Biochemist: Which surface of the target does the binder cover? The target is a bacterial HigA family addiction module antidote protein: MVRIPTHRQPTPPGEMLLEEFLLPMSITQRQLADAIHVPYQRINEIVNGRRGITPATALRLAKFFEVSPDFWMNLQLRWDLYQAQQSESHGLQNNKKQGACPHRQNSKWQFW

The starting minibinder, 64 residues long, is: MSAIERLFERLKKHFEKRFGERYRIELVKKNTVEAYSKKSGRLVERMSQDDWLWLFVDLYHLDQ

Structure prediction before any mutation:
């Protein structure tokens, strides 16, 4: 289940890749690009927030890091939906119907 | 150390900041995270990889 923060920007996918995967594992962006067979520039742009993670890249990352491909796609989805919600806030003033779901979902972690 | 094990150590660090007085967590079989009450010693939550990775993302977000 994907949860979308409503109060502030979620973690960009590239930040997560850099700060919690590459840096702690001492893997350079070039080493990652070589290992998953993509151009270095693609990894650099993802890390810097200039490019999103596509499903193809998500599958390559999932295989390399041995985590679910859903992890990467859900990071990107959460980011994209948040950005769309911010843009649509302006446009949504003209729209008569909204789904009630986002503000009703008061997610409870057992560890609150 | 694998990426999953490293992510668990990162999760654990963030988790302890918010819940460490009452709960502890451990990684099981490089896949599942189990949470135990420190008071009772009982298992209170068993989280699949997807579940605890999202918990990690949320806690990382809160600690920014």
């Amino acid at each position: 289940m994907v949860r979308i923060p409503t109060h502030r920007q979620p973690t960009p996918p590239g930040e997560m890749l850099l700060e919690e995967f590459l840096l702690p594992m001492s893997i350079t962006q070039r080493q990652l690009a070589d290992a998953i067979h993509v151009p270095y520039q693609r990894i650099n742009e993802i890390v810097n927030g200039r490019r999103g993670i596509t499903p193809a890249t998500a599958l390559r990352l999932a295989k390399f890091f041995e985590v679910s491909p859903d992890f990467w796609m859900n990071l990107q989805l959460r980011w994209d939906l948040y950005q769309a919600q911010q843009s649509e806030s302006h446009g949504l003033q003209n729209n008569k119907k909204q789904g009630a779901c986002p503000h009703r979902q008061n997610s409870k972690w057992q560890f609150w | 150390m694998s990426a999953i094990e490293r992510l668990f150590e990162r999760l654990k660090k963030h988790f302890e900041k918010r819940f460490g007085e009452r709960y502890r967590i451990e990684l099981v079989k490089k896949n599942t995270v189990e949470a135990y009450s420190k008071k009772s010693g009982r298992l209170v939550e068993r989280m699949s990889q997807d579940d605890w990775l999202w918990l990690f993302v949320d806690l990382y977000h809160l600690d920014q």

Structural biologist: It covers a helical face and neighbouring loops, including the target's C-terminal tail. The structures are computed models, so every effect on binding is a prediction, not a measurement.

Biochemist: Binder E45 lies on the third strand, against target F111. Is E45D predicted to bind more strongly, more weakly or the same?

Structural biologist: The same, roughly, so E45 stays. The shorter acid meets target K108 and hydrogen-bonds to W109, apparently an even trade.

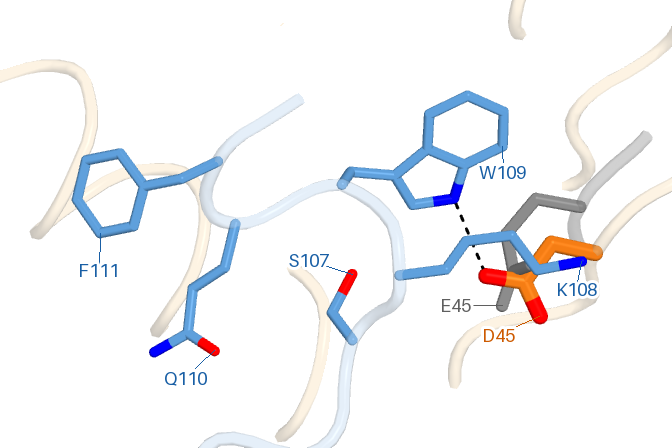
Binder E45D near target S107 to F111, with the old side chain gray, the new orange and the target blue. Dashes in these pictures mark polar contacts in a single prediction; the discussion ignores those that don't recur across predictions.

Biochemist: Binder Y23 touches target F111, F56 lies against M16 and E20, and L62 grazes R8. Briefly, the prediction for Y23F, F56S and L62M together?

Structural biologist: Impaired binding, so we drop them. No reliable binding position emerges. Lost bulk at 56 might contribute, but the replacements can't be separated.

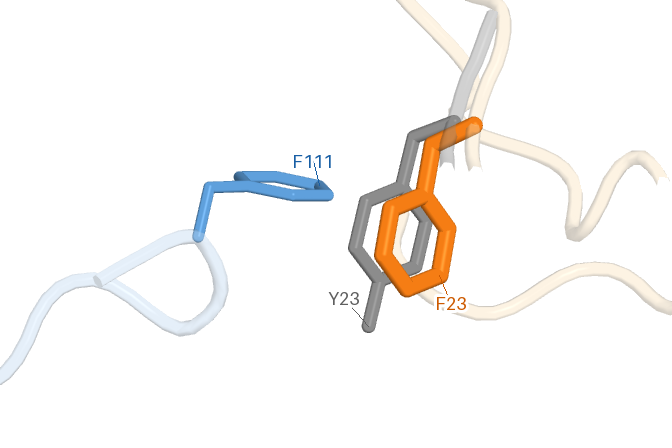
Y23F beside target F111, overlaid on the earlier design's pose.

Biochemist: Would binding suffer with Y23R alone, replacing that first-strand ring beside target F111?

Structural biologist: No, it should hold steady, and Y23 stays. Arginine contacts target W112 instead, while binder F19 loses F111. The ring seems dispensable.

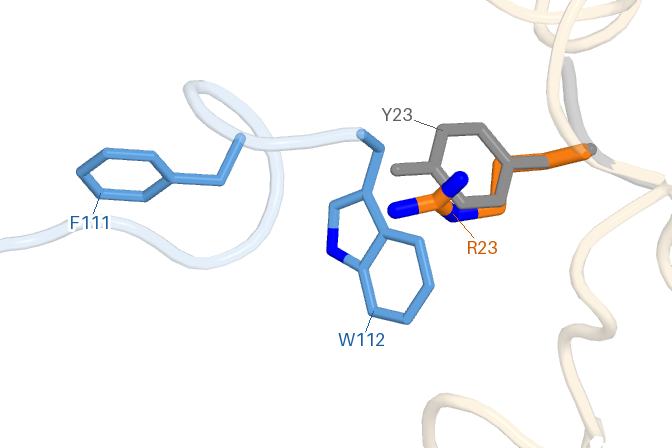
Y23R near target F111 and W112, with the old binder overlaid on the new pose.

Biochemist: Binder F19, Y23 and L55 all touch target F111; F19 also reaches W112, and L55 reaches W109. What do F19L, Y23I and L55Y do to affinity?

Structural biologist: They lower predicted affinity and are discarded. The complex becomes too uncertain for contacts to explain why.

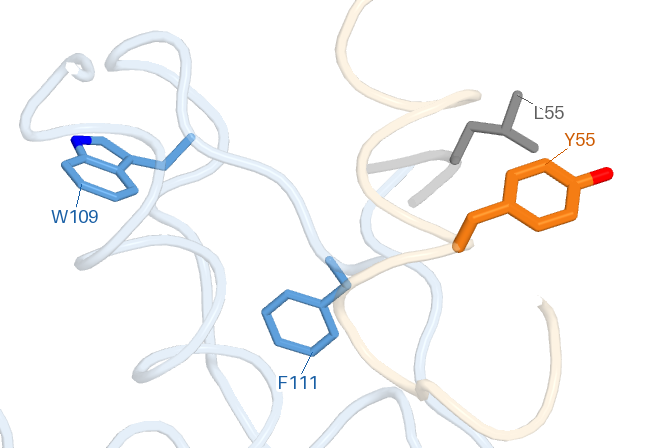
L55Y with target W109 and F111.

Biochemist: On the second helix, binder L53 meets target F71, and F56 meets M16 and E20. With L53W and F56N, stronger, weaker or unchanged?

Structural biologist: Weaker, by prediction, so neither is kept. Again the binder has no dependable placement. Tryptophan may crowd the site, or asparagine may cover too little.

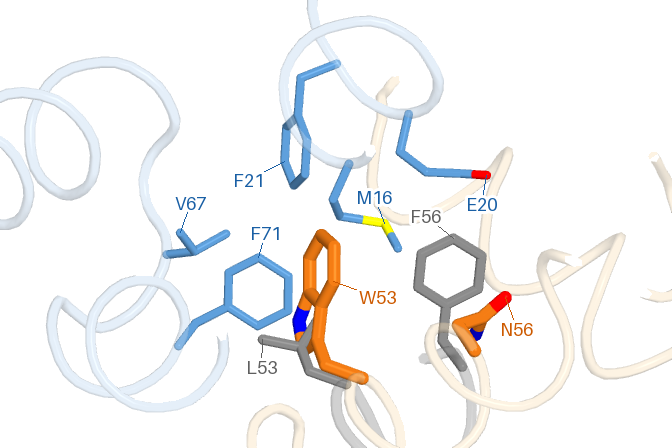
L53W and F56N with target M16, E20, F21, V67 and F71.

Biochemist: Binder R6, on the first helix, lies against target P24 and M25 and hydrogen-bonds to P24's backbone. Your short answer on R6I?

Structural biologist: Predicted binding improves greatly, making this the current lead. Isoleucine keeps both neighbours without the hydrogen bond, and probably suits their nonpolar surface better than a charge. Contacts shift elsewhere too: binder L7 gains target M25, Q49 bonds to E66's backbone and D51 pairs with K108, while A3, I4 and F56 each lose a contact.

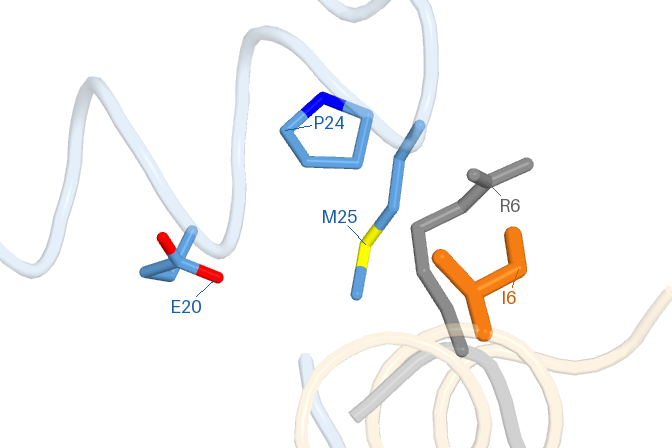
R6I with target E20, P24 and M25.

Biochemist: Binder L53 now sits against target V67 and F71. Would L53F hurt binding?

Structural biologist: Yes, modelled binding suffers, so leucine stays. Phenylalanine touches the same pair, so the contacts don't explain it; perhaps a rigid ring fits less well.

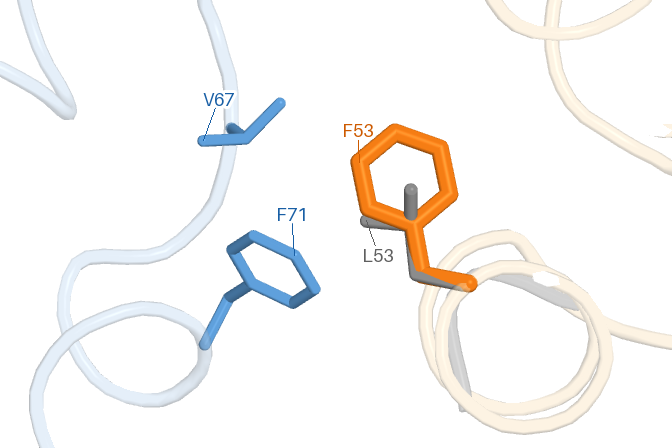
L53F with target V67 and F71.

Biochemist: Binder E45 touches target W109 and F111 and bonds to Q110's backbone. L55 meets W109, F111 and W112, and F56 meets E20. Tell me what E45Q, L55M and F56K do to affinity.

Structural biologist: They raise predicted affinity, and all three enter the current lead. Q45 bonds to the backbones of target K108 and Q110, M55 retains W109 and F111, and K56 makes a salt bridge and backbone hydrogen bond with E20. Binder D58 also gains a bond to W109. Lysine plausibly complements that acid, but the credit belongs to the set.

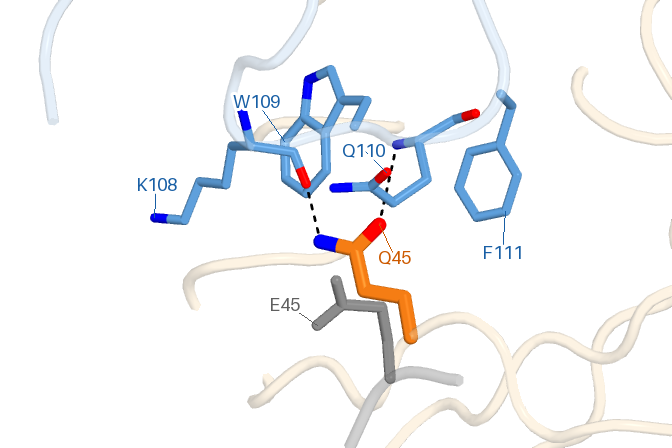
E45Q with target K108 to F111.

Biochemist: Binder V44 touches target Q110, and V57 meets M16, F71 and L75. Y60 spans T11, E15, M16, E19 and E20, hydrogen-bonding to E15. Where do V44I, V57I and Y60L land together: stronger, weaker or level?

Structural biologist: Much weaker in the prediction, so they're dropped. I44 only skims Q110 and I57 keeps its partners, but L60 retains just M16 and E20. Binder K56 also loses some contact with E20. I suspect the missing tyrosine ring and hydroxyl, though that isn't isolated.

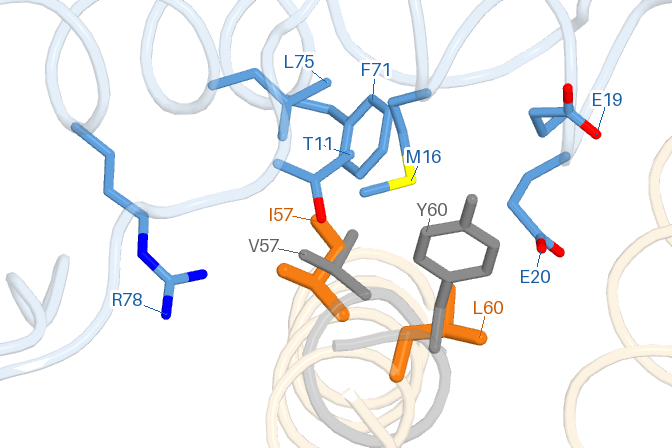
Y60L and V57I with target T11, M16, E19, E20, F71, L75 and R78.

Biochemist: Binder I6 covers target P24 and M25, and Q49 bonds to E66's backbone. In brief, I6T with Q49N?

Structural biologist: They impair predicted binding and aren't kept. Threonine brings a hydroxyl to the same nonpolar pair, and the shorter asparagine loses the bond. Either could matter.

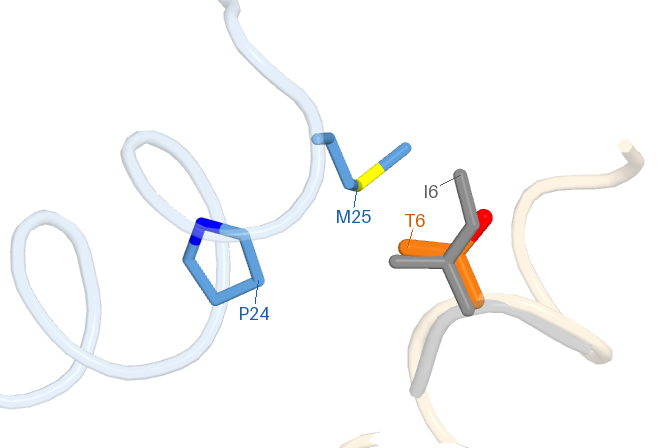
I6T with target P24 and M25.

Biochemist: Binder H61, late in the second helix, touches target R8 and bonds to it through its backbone. Would H61D cost any binding?

Structural biologist: No, it's expected to hold, and H61 stays. Aspartate exchanges R8 for hydrogen bonds to T11 and a salt bridge with R78. The cost of shedding water may offset those bonds.

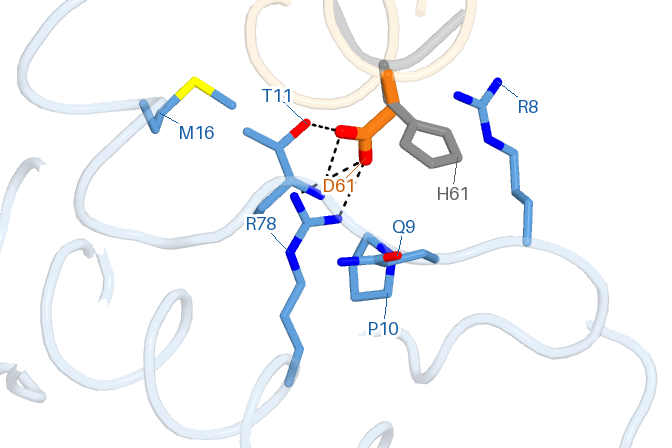
H61D with target R8 to T11, M16 and R78.

Biochemist: Back to binder V57, against target M16, F71 and L75. What does V57G do to affinity?

Structural biologist: It lowers predicted affinity sharply, so valine stays. Glycine hardly reaches M16, binder H61 loses target R8, and Q45 loses its K108 bond. Removing the side chain probably leaves a hydrophobic cavity and may loosen the helix.

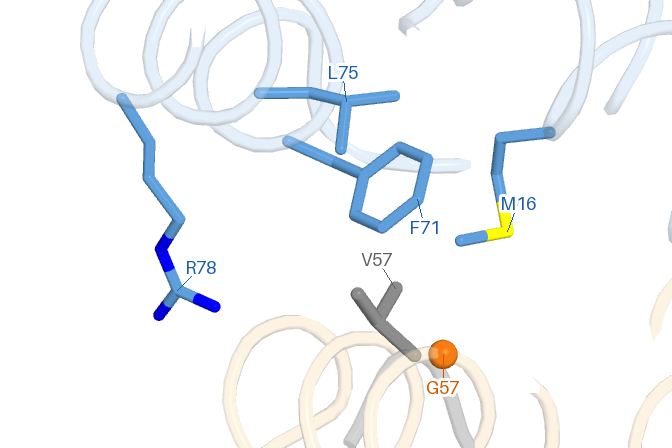
V57G with target M16, F71, L75 and R78.

Biochemist: And I6V, where the binder covers target P24 and M25: stronger, weaker or no change?

Structural biologist: Essentially no predicted change, and I6 remains. Valine keeps both contacts, suggesting a smaller branched hydrophobe suffices.

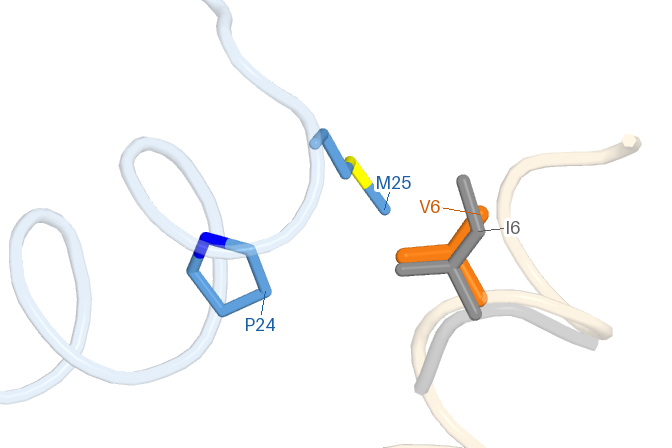
I6V with target P24 and M25.

Biochemist: Binder A35, on the second strand, touches target F111. W54, on the second helix, meets F71, N74, L75 and R78. Briefly, A35V with W54M?

Structural biologist: Modelled binding improves, and both join the current lead. V35 makes no consistent target contact, and M54 keeps only F71 and R78. Binder H61 gains P10, but several tail contacts disappear. The contacts don't explain the gain, and neither replacement is isolated.

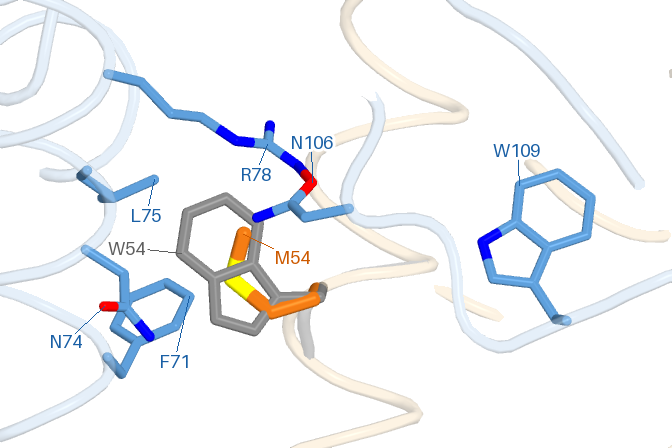
W54M with target F71, N74, L75, R78, N106 and W109.

Biochemist: Binder H61 now touches target R8 and P10. Would binding suffer with H61L?

Structural biologist: No, it should stay about level, so histidine remains. Leucine loses P10 but keeps R8, including the backbone bond, which needs no particular side chain.

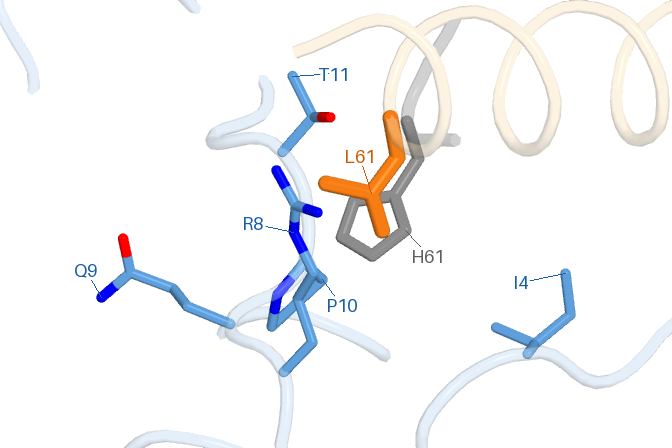
H61L with target I4 and R8 to T11.

Biochemist: Binder A3 brushes target M25 and F65, and Q45 bonds to K108's backbone. What do A3G and Q45L do to affinity?

Structural biologist: Predicted affinity stays much the same, and neither is kept. G3 still skims M25, while L45 has no lasting target contact. The K108 bond seems dispensable, though small gains at binder R10 and H61 might compensate.

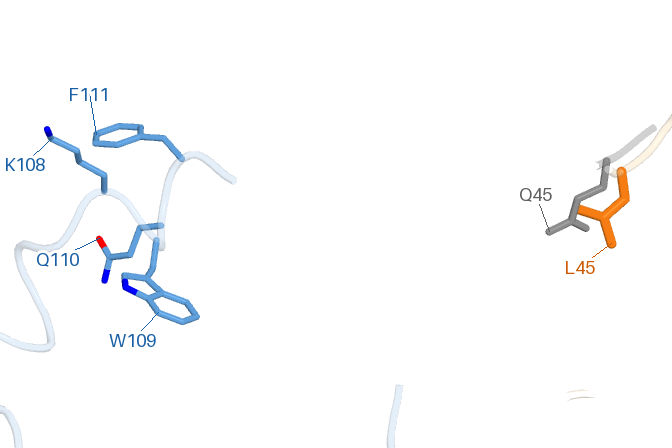
Q45L with target K108 to F111.

Biochemist: Which design comes out best overall?

Structural biologist: The one carrying R6I, A35V, E45Q, W54M, L55M and F56K, predicted to bind far better than the start, with a confidently modelled interface: MSAIEILFERLKKHFEKRFGERYRIELVKKNTVEVYSKKSGRLVQRMSQDDWLMMKVDLYHLDQ

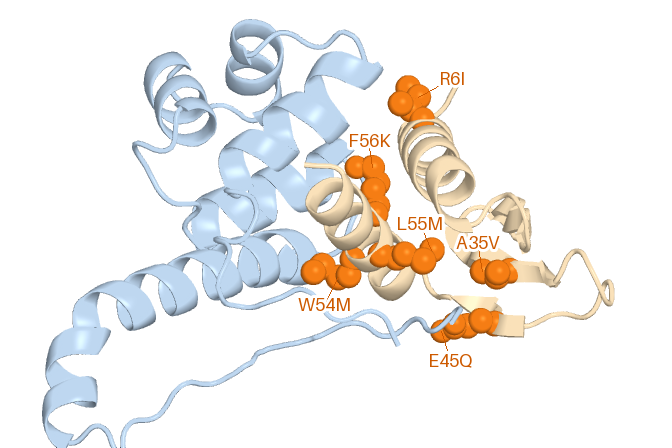
The final complex, with the target pale blue, the binder pale orange and side chains differing from the start as orange spheres.

Biochemist: So what does this target want from a binder?

Structural biologist: The predictions favor aliphatic side chains on its nonpolar patches: isoleucine or valine at binder position 6 over target P24 and M25, leucine at 53 against V67 and F71, and valine at 57 against M16, F71 and L75.

Around these, the best design sets binder R10 and K56 against target E20, D58 against R78, Y60 against E15, Q49 against E66's backbone, and methionines at 54 and 55 against F71 and W109 respectively. None of those is tested alone. Binder positions 23, 45 and 61 look tolerant.

The predictions argue against arginine at 6, phenylalanine at 53 and glycine at 57 and, less certainly, against shortening Q49, putting a small polar residue at 56 or giving up the tyrosine at 60.